Researcher: The target is methylenetetrahydrofolate reductase from Helicobacter brantae.

Target sequence: MIGIEFIPSEFESDIELLGELRGFLPFDFVLIPDNPAFEVKISPIISAKMLQDALSLPFVACISGSGKSLEVAKSLILGARYASLKGIACVSGDREGISSIEILKNAQGFEYLISSTTKLEEKRALGLTHCITQPLYENFPTFSFPTFLNFMPIFSPQTFSSLQNSKLGFEIPQSYKESKDLMQSNFEIYSQIKNRDFYLTPLNLKRQMPYLKSLFSHS

Starting minibinder: SEKRKKELEKELEKLEKKAEKDIKKARDEFEGAVDRGKDARGALYAFVDVVEDYDDEIQAVVALIEELN

The predicted pose of the binder on its target:
Amino acid sequence: MIGIEFIPSEFESDIELLGELRGFLPFDFVLIPDNPAFEVKISPIISAKMLQDALSLPFVACISGSGKSLEVAKSLILGARYASLKGIACVSGDREGISSIEILKNAQGFEYLISSTTKLEEKRALGLTHCITQPLYENFPTFSFPTFLNFMPIFSPQTFSSLQNSKLGFEIPQSYKESKDLMQSNFEIYSQIKNRDFYLTPLNLKRQMPYLKSLFSHS
Amino acid sequence: SEKRKKELEKELEKLEKKAEKDIKKARDEFEGAVDRGKDARGALYAFVDVVEDYDDEIQAVVALIEELN
């Protein structure tokens, strides 16, 4: 099964981008993040509903606990059900928010109930259906619980160099670039995960589209 | 064409200096989000956008210089 992370911007262009990607990658669902980088964005519930209807594809809306009361989160959960979304993804908030566990306690009964791999046994007891890993570049573990391997390809050497010099919160090994070019390294990752459940996180879907087409069409 | 090439090389130098400054700012913002334990994914995408936007601009100027050779 293949999931895609997608950040909406403008309705007609969103349809075109996802339609173009679907032409060469048969993804099974789209996940819309909530308030990335604390930027005010359209509600993932609204964009997921509109795009689900326009594309006839399953959508998962993220509910981040950041800056939310439990009552607001409950309202968003009800909205996701009212919109007949495929599911929700639960992300823990910061100091002024609520945890993914608190959101999960109120979100049971979705076909897809998704979170990170942290505190898996507690989340499983609350009805979690799937996990998504941090980006993986070298080691692709097997899991006893349904898990999407996060695939975040880098196509620009300048982007790779910039990320390599940063604190990321996940590991990009030196070997990712050293053996060949980045496209070949991405192809080697894809060839290891293409028969597994994975979750594509494009760094910029519009900019990366030609490279993604090349990557997924060579299989 | 020699005058034009020299003007483009000067433009490239200014652009590279501006890029270095703005990329550092975006990286610092992203790393700050990571250090605070916040969801840093959006800040990651914004940082990458700054890097790649400047790379596109730099490559456009480099291509113009190469046409004059």

Modeller: Every structure and change in binding here is a computed prediction, unconfirmed by measurement.

Researcher: The first trial is R27K/K38E/V51I on the starting binder, our template. R27 hydrogen-bonds to target S166, loop residue K38 lies against target F38 and D94, and V51, in helix 2, meets target Q158 and S162. Estimate whether this improves, impairs or maintains binding.

Modeller: It likely maintains it, and the template stays. K27 still touches S166 but bonds to the backbone of target N165. E38 has no lasting contact, and I51 rests on target Q158 and T159. Small gains and losses may cancel.

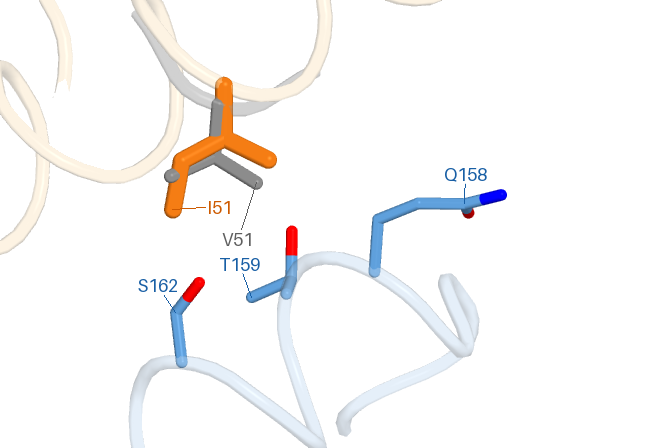
V51I with target Q158, T159 and S162; in close-ups the old side chain is gray, the new one orange and the target's residues blue. These views use one predicted model apiece and draw its polar contacts as dashes; some don't hold up in repeat predictions, and the text doesn't count them.

Researcher: Next is K38A/V51I, from the same starting contacts. True or false: the binder no longer binds as well as the template.

Modeller: False; it is predicted to bind better and becomes the template. A38 only grazes the target, while the larger I51 spans target Q158, T159 and S162. Since the previous trial also had I51, the difference lies in keeping R27, having alanine at 38, or both. Alanine may avoid repulsion between glutamate and target D94.

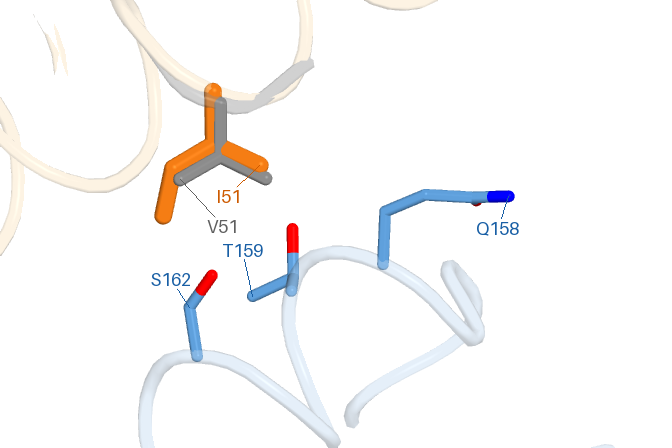
V51I with target Q158, T159 and S162.

Researcher: In helix 2, L44 sits against target M152 and L203, while E52 hydrogen-bonds to target T159 and forms a salt bridge with target R207. How does L44V/E52K alter recognition?

Modeller: Predicted recognition worsens sharply, and no reliable bound arrangement emerges. Lysine would put a positive charge beside R207, and valine would reach less far into the hydrophobic patch. Either could be responsible.

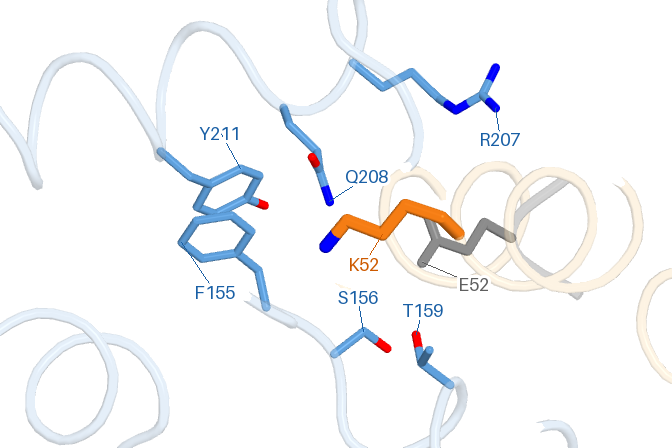
E52K with nearby target residues, including S156, T159 and R207.

Researcher: E31, in helix 1, hydrogen-bonds to the backbone of target K167. Loop residue D39 brushes target D34, P36 and F38. Y45, in helix 2, bonds to target E5 and touches I7 and L203. Estimate the effect of E31D/D39V/Y45K.

Modeller: It likely impairs binding severely, leaving the binder's placement uncertain. Lysine could in principle pair with E5, but lacks the ring that covers I7 and L203. The shorter aspartate may also fall short of K167.

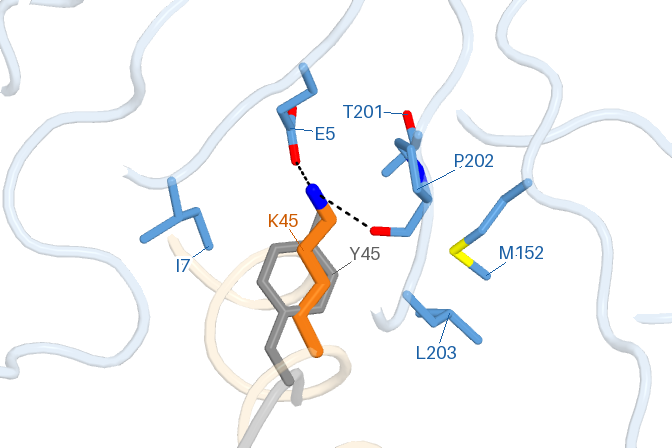
Y45K with nearby target residues, including E5, I7 and L203.

Researcher: V34, in helix 1, lightly touches target K167 and L168, and D55, in helix 2, leans on target Q158. True or false: V34A/D55Q binds less well than the template.

Modeller: True, it is predicted to bind less well. Q55 still meets Q158, but A34 loses steady contact, and binder E52 leaves target S156. Valine's modest hydrophobic cover may matter, as may the negative charge at 55.

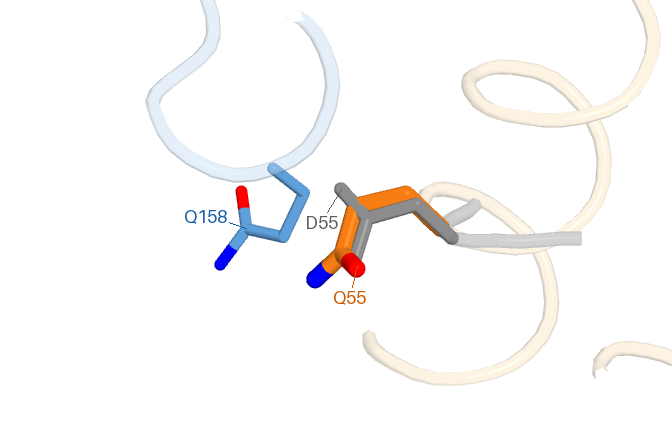
D55Q with target Q158.

Researcher: F30, in helix 1, rests on target L168. R41, in helix 2, forms a salt bridge with target E5 and lies along M152. I51 covers target Q158, T159 and S162. How does F30H/R41H/I51Q alter recognition?

Modeller: It is predicted to be far worse, with no dependable docking. Histidine is shorter than arginine and mostly neutral, so it probably cannot sustain the salt bridge. The other edits replace nonpolar packing groups with polar ones.

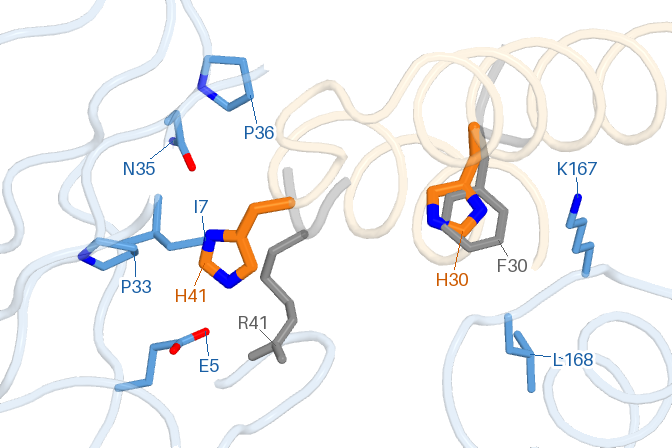
R41H and F30H, laid onto the earlier design's pose, with target residues including E5, K167 and L168.

Researcher: Estimate the effect of E31N/F47N. E31 holds the backbone of target K167, and F47, in helix 2, contacts target L163.

Modeller: Binding likely suffers greatly, and the complex is not modelled with confidence. Asparagine offers little to a leucine compared with an aromatic ring, and at 31 it gives up both length and charge.

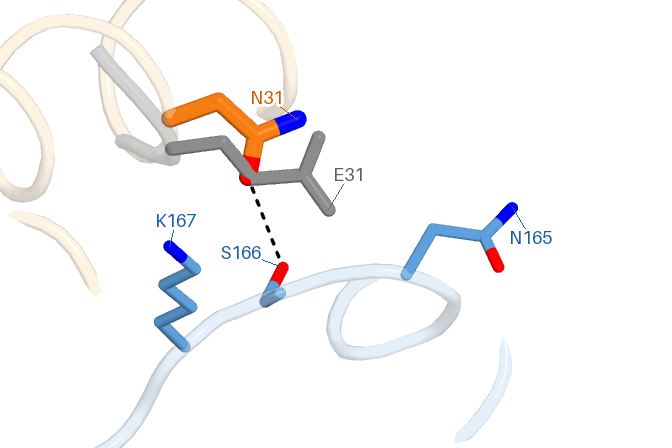
E31N with target N165, S166 and K167.

Researcher: R41 pairs with target E5, I51 sits by target T159, and D53, in helix 2, pairs with target R207. True or false: R41K/I51K/D53K binds less well than the template.

Modeller: True, by a wide predicted margin, with no trustworthy binding position. K41 preserves the charge, but K53 turns an attraction to R207 into probable repulsion, and K51 adds another positive charge where a nonpolar side chain fitted.

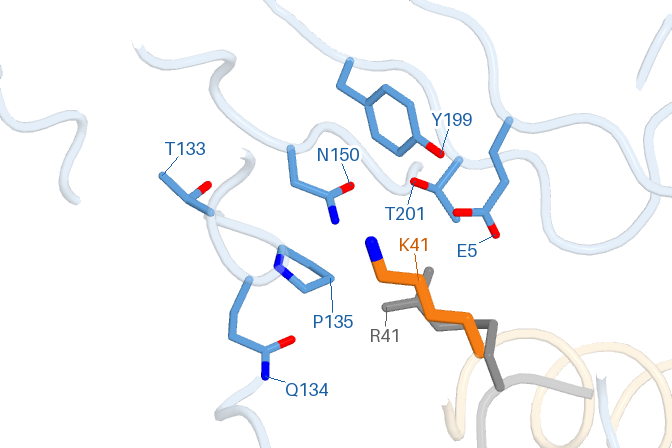
R41K with nearby target residues, including E5, N150 and T201.

Researcher: F30 touches target L168, F47 touches target L163, and D53 has that salt bridge to R207. How does F30V/F47Y/D53E alter recognition?

Modeller: Predicted recognition improves, and this becomes the template. Y47 keeps L163, also meets target S162, and hydrogen-bonds to the S162 backbone and to S166, while binder R27 loses its bond to S166. V30 only skims target K167 and L168, and E53 hardly reaches R207. Tyrosine is the plausible source of the gain, adding a hydroxyl beside polar groups while retaining the ring, though it is not tested alone.

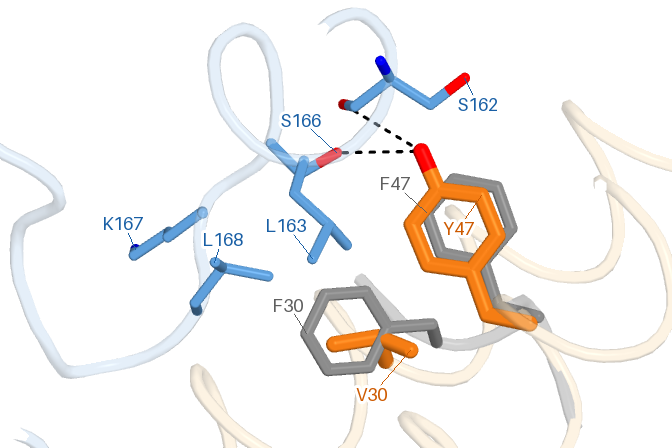
F47Y and F30V with target S162, L163, S166, K167 and L168.

Researcher: Y47 now engages target S162, L163 and S166, and its neighbour V48 nestles against target T159 and L203. Estimate the effect of Y47W/V48W.

Modeller: It likely impairs binding badly, and no convincing complex forms. Adjacent tryptophans may be too bulky for this closely fitted face, and W47 lacks the tyrosine hydroxyl.

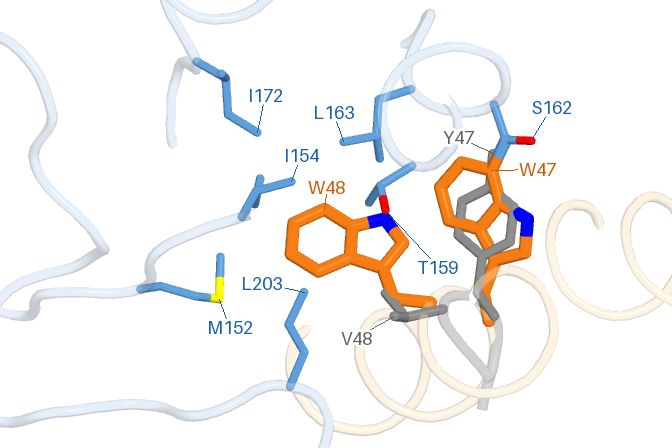
V48W and Y47W with target residues including T159, S162, L163 and L203.

Researcher: E31 bonds to the backbone of target K167, D35 in the same helix forms a salt bridge with that lysine, and R41 pairs with target E5. True or false: E31G/D35N/R41S binds less well than the template.

Modeller: True, predicted binding falls steeply and the binder has no clear seat. The charges behind both salt bridges disappear, and glycine may also loosen helix 1.

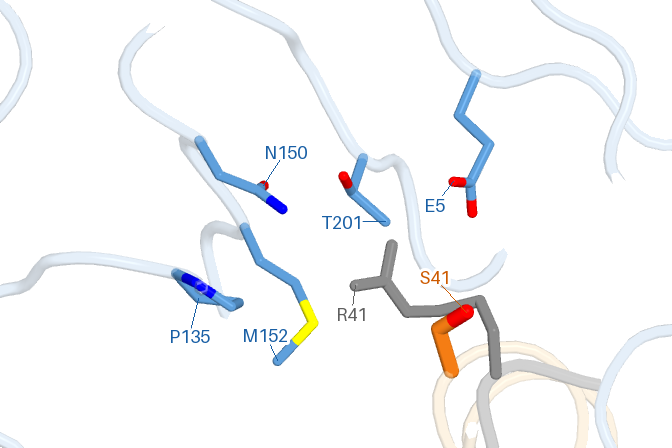
R41S with nearby target residues, including E5 and M152.

Researcher: I51 spans target Q158, T159 and S162, while E53 is only marginally in contact with R207. How does I51F/E53G alter recognition?

Modeller: It worsens greatly in the prediction, which gives no reliable placement. Phenylalanine may be too large to lie against that target helix. Glycine removes little direct contact, but could destabilise the binder's helix 2.

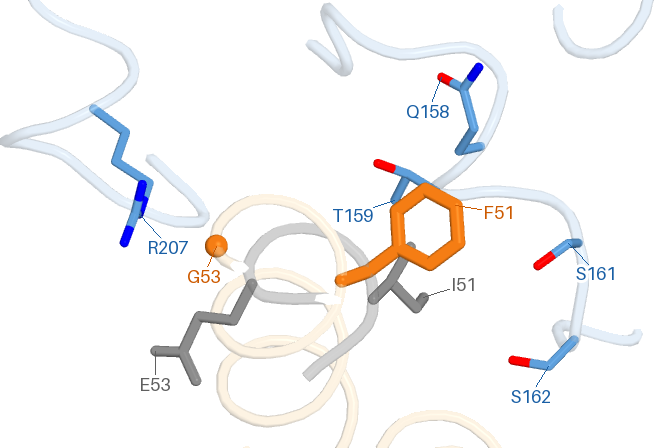
I51F and E53G with target residues including Q158, T159, S162 and R207.

Researcher: Estimate the effect of E31Q/R41T, where the old residues bond to the target's K167 backbone and E5, respectively.

Modeller: It likely impairs binding heavily. Q31 still touches K167 but loses the hydrogen bond. T41 scarcely reaches target E5 and P33, and both the salt bridge and the M152 contact vanish. Long, charged side chains seem to suit these sites, though their shares cannot be separated.

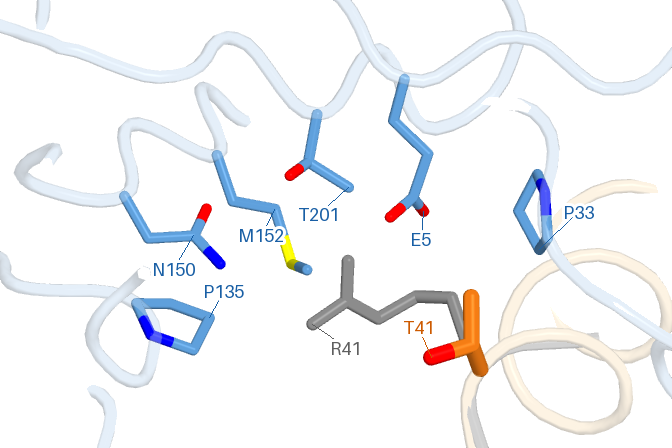
R41T with nearby target residues, including E5, P33 and M152.

Researcher: I23, in helix 1, has no lasting target contact, R41 meets target E5 and M152, and D55 touches target Q158. True or false: I23Q/R41K/D55N binds less well than the template.

Modeller: True, it is predicted to bind less well. Q23 stays clear of the target, K41 keeps the salt bridge and M152, and N55 gains a hydrogen bond to Q158. However, binder Y47 loses its bonds to target S162 and S166. That may account for the decline, but the contacts do not reveal which edit causes it.

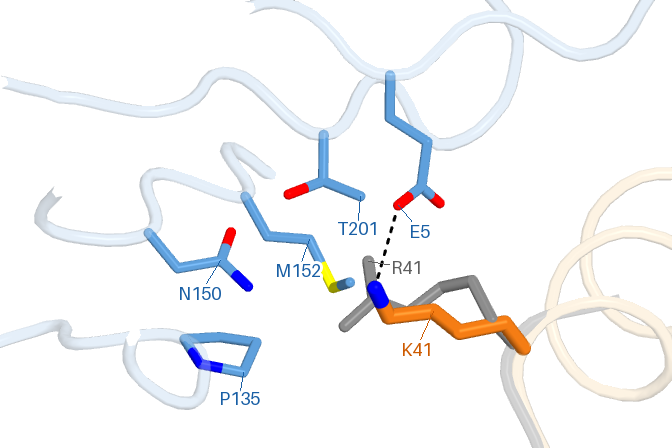
R41K with nearby target residues, including E5 and M152.

Researcher: V30 skims target K167 and L168, E31 bonds to the K167 backbone, and R41 pairs with target E5. How does V30D/E31H/R41L alter recognition?

Modeller: Predicted recognition is much poorer, and the bound geometry is uncertain. Leucine might suit M152 but cannot pair with E5. Aspartate brings a charge near hydrophobic L168, and histidine may not reproduce glutamate's backbone bond.

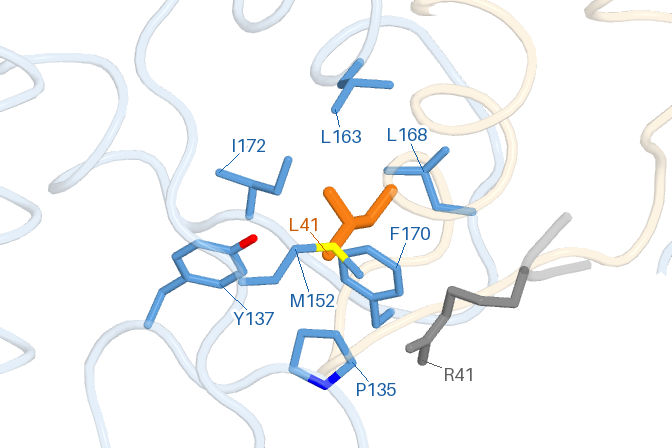
R41L, laid onto the earlier design's pose, with target residues including M152, L163 and F170.

Researcher: R36, in helix 1, grazes target F38. D55 touches target Q158, and D56, in helix 2, forms a salt bridge with target R207. Estimate the effect of R36H/D55L/D56Y.

Modeller: It likely impairs binding severely, with no well-defined complex. Losing neighbouring acids near R207, including a direct partner, is a more plausible cause than changing the peripheral R36.

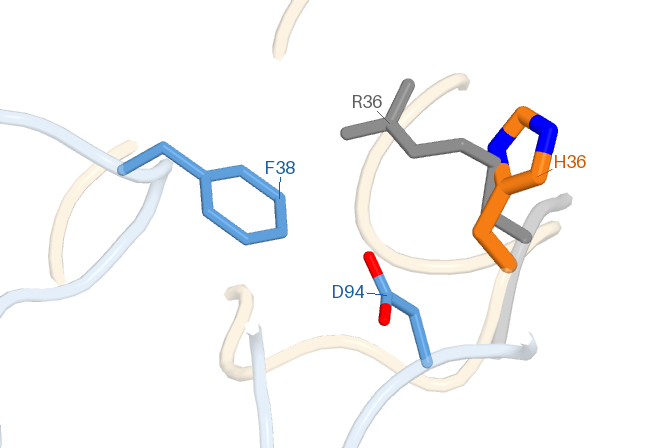
R36H, laid onto the earlier design's pose, with target F38 and D94.

Researcher: Which design is best overall, and what does this target want?

Modeller: The best carries F30V/K38A/F47Y/I51 in place of the original residues, together with D53E; the isoleucine comes from V51I. It is predicted to bind far better than the start, with a confidently modelled interface.

Final sequence: SEKRKKELEKELEKLEKKAEKDIKKARDEVEGAVDRGADARGALYAYVDVIEEYDDEIQAVVALIEELN

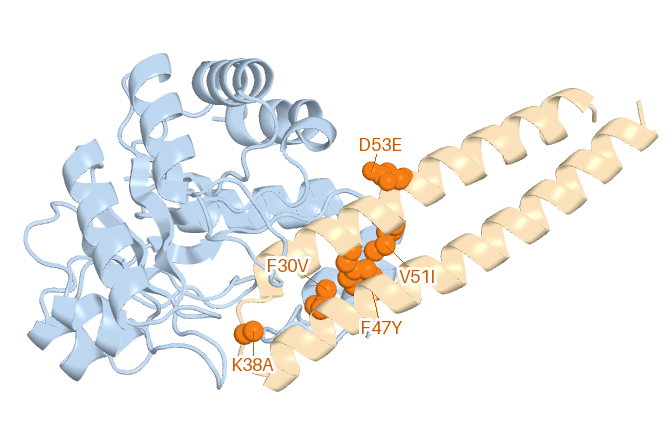
The whole final complex, with the target pale blue, the binder pale orange and side chains that differ from the start as orange spheres.

Modeller: The predictions favor a nonpolar centre on helix 2: binder L44 and V48 against the target surface around M152, L163 and L203, and a medium-sized I51 against target Q158, T159 and S162. They favor tyrosines at 45 and 47, whose rings cover hydrophobic residues while their hydroxyls reach target E5 and S162/S166, respectively.

Around that centre, they favor matched charges: binder R41 for target E5, E52 and D56 for target R207, and E31 and D35 for target K167. Binder D49 bonds to target N204, V34 adds cover at target L168, and small side chains suffice at 30 and 38.

They disfavor positive charges near R207, short or neutral replacements at 31 and 41, loss of the rings at 45 and 47, and bulky aromatics at 48 and 51. Because the edits all come in combinations, each preference for a single position remains an inference.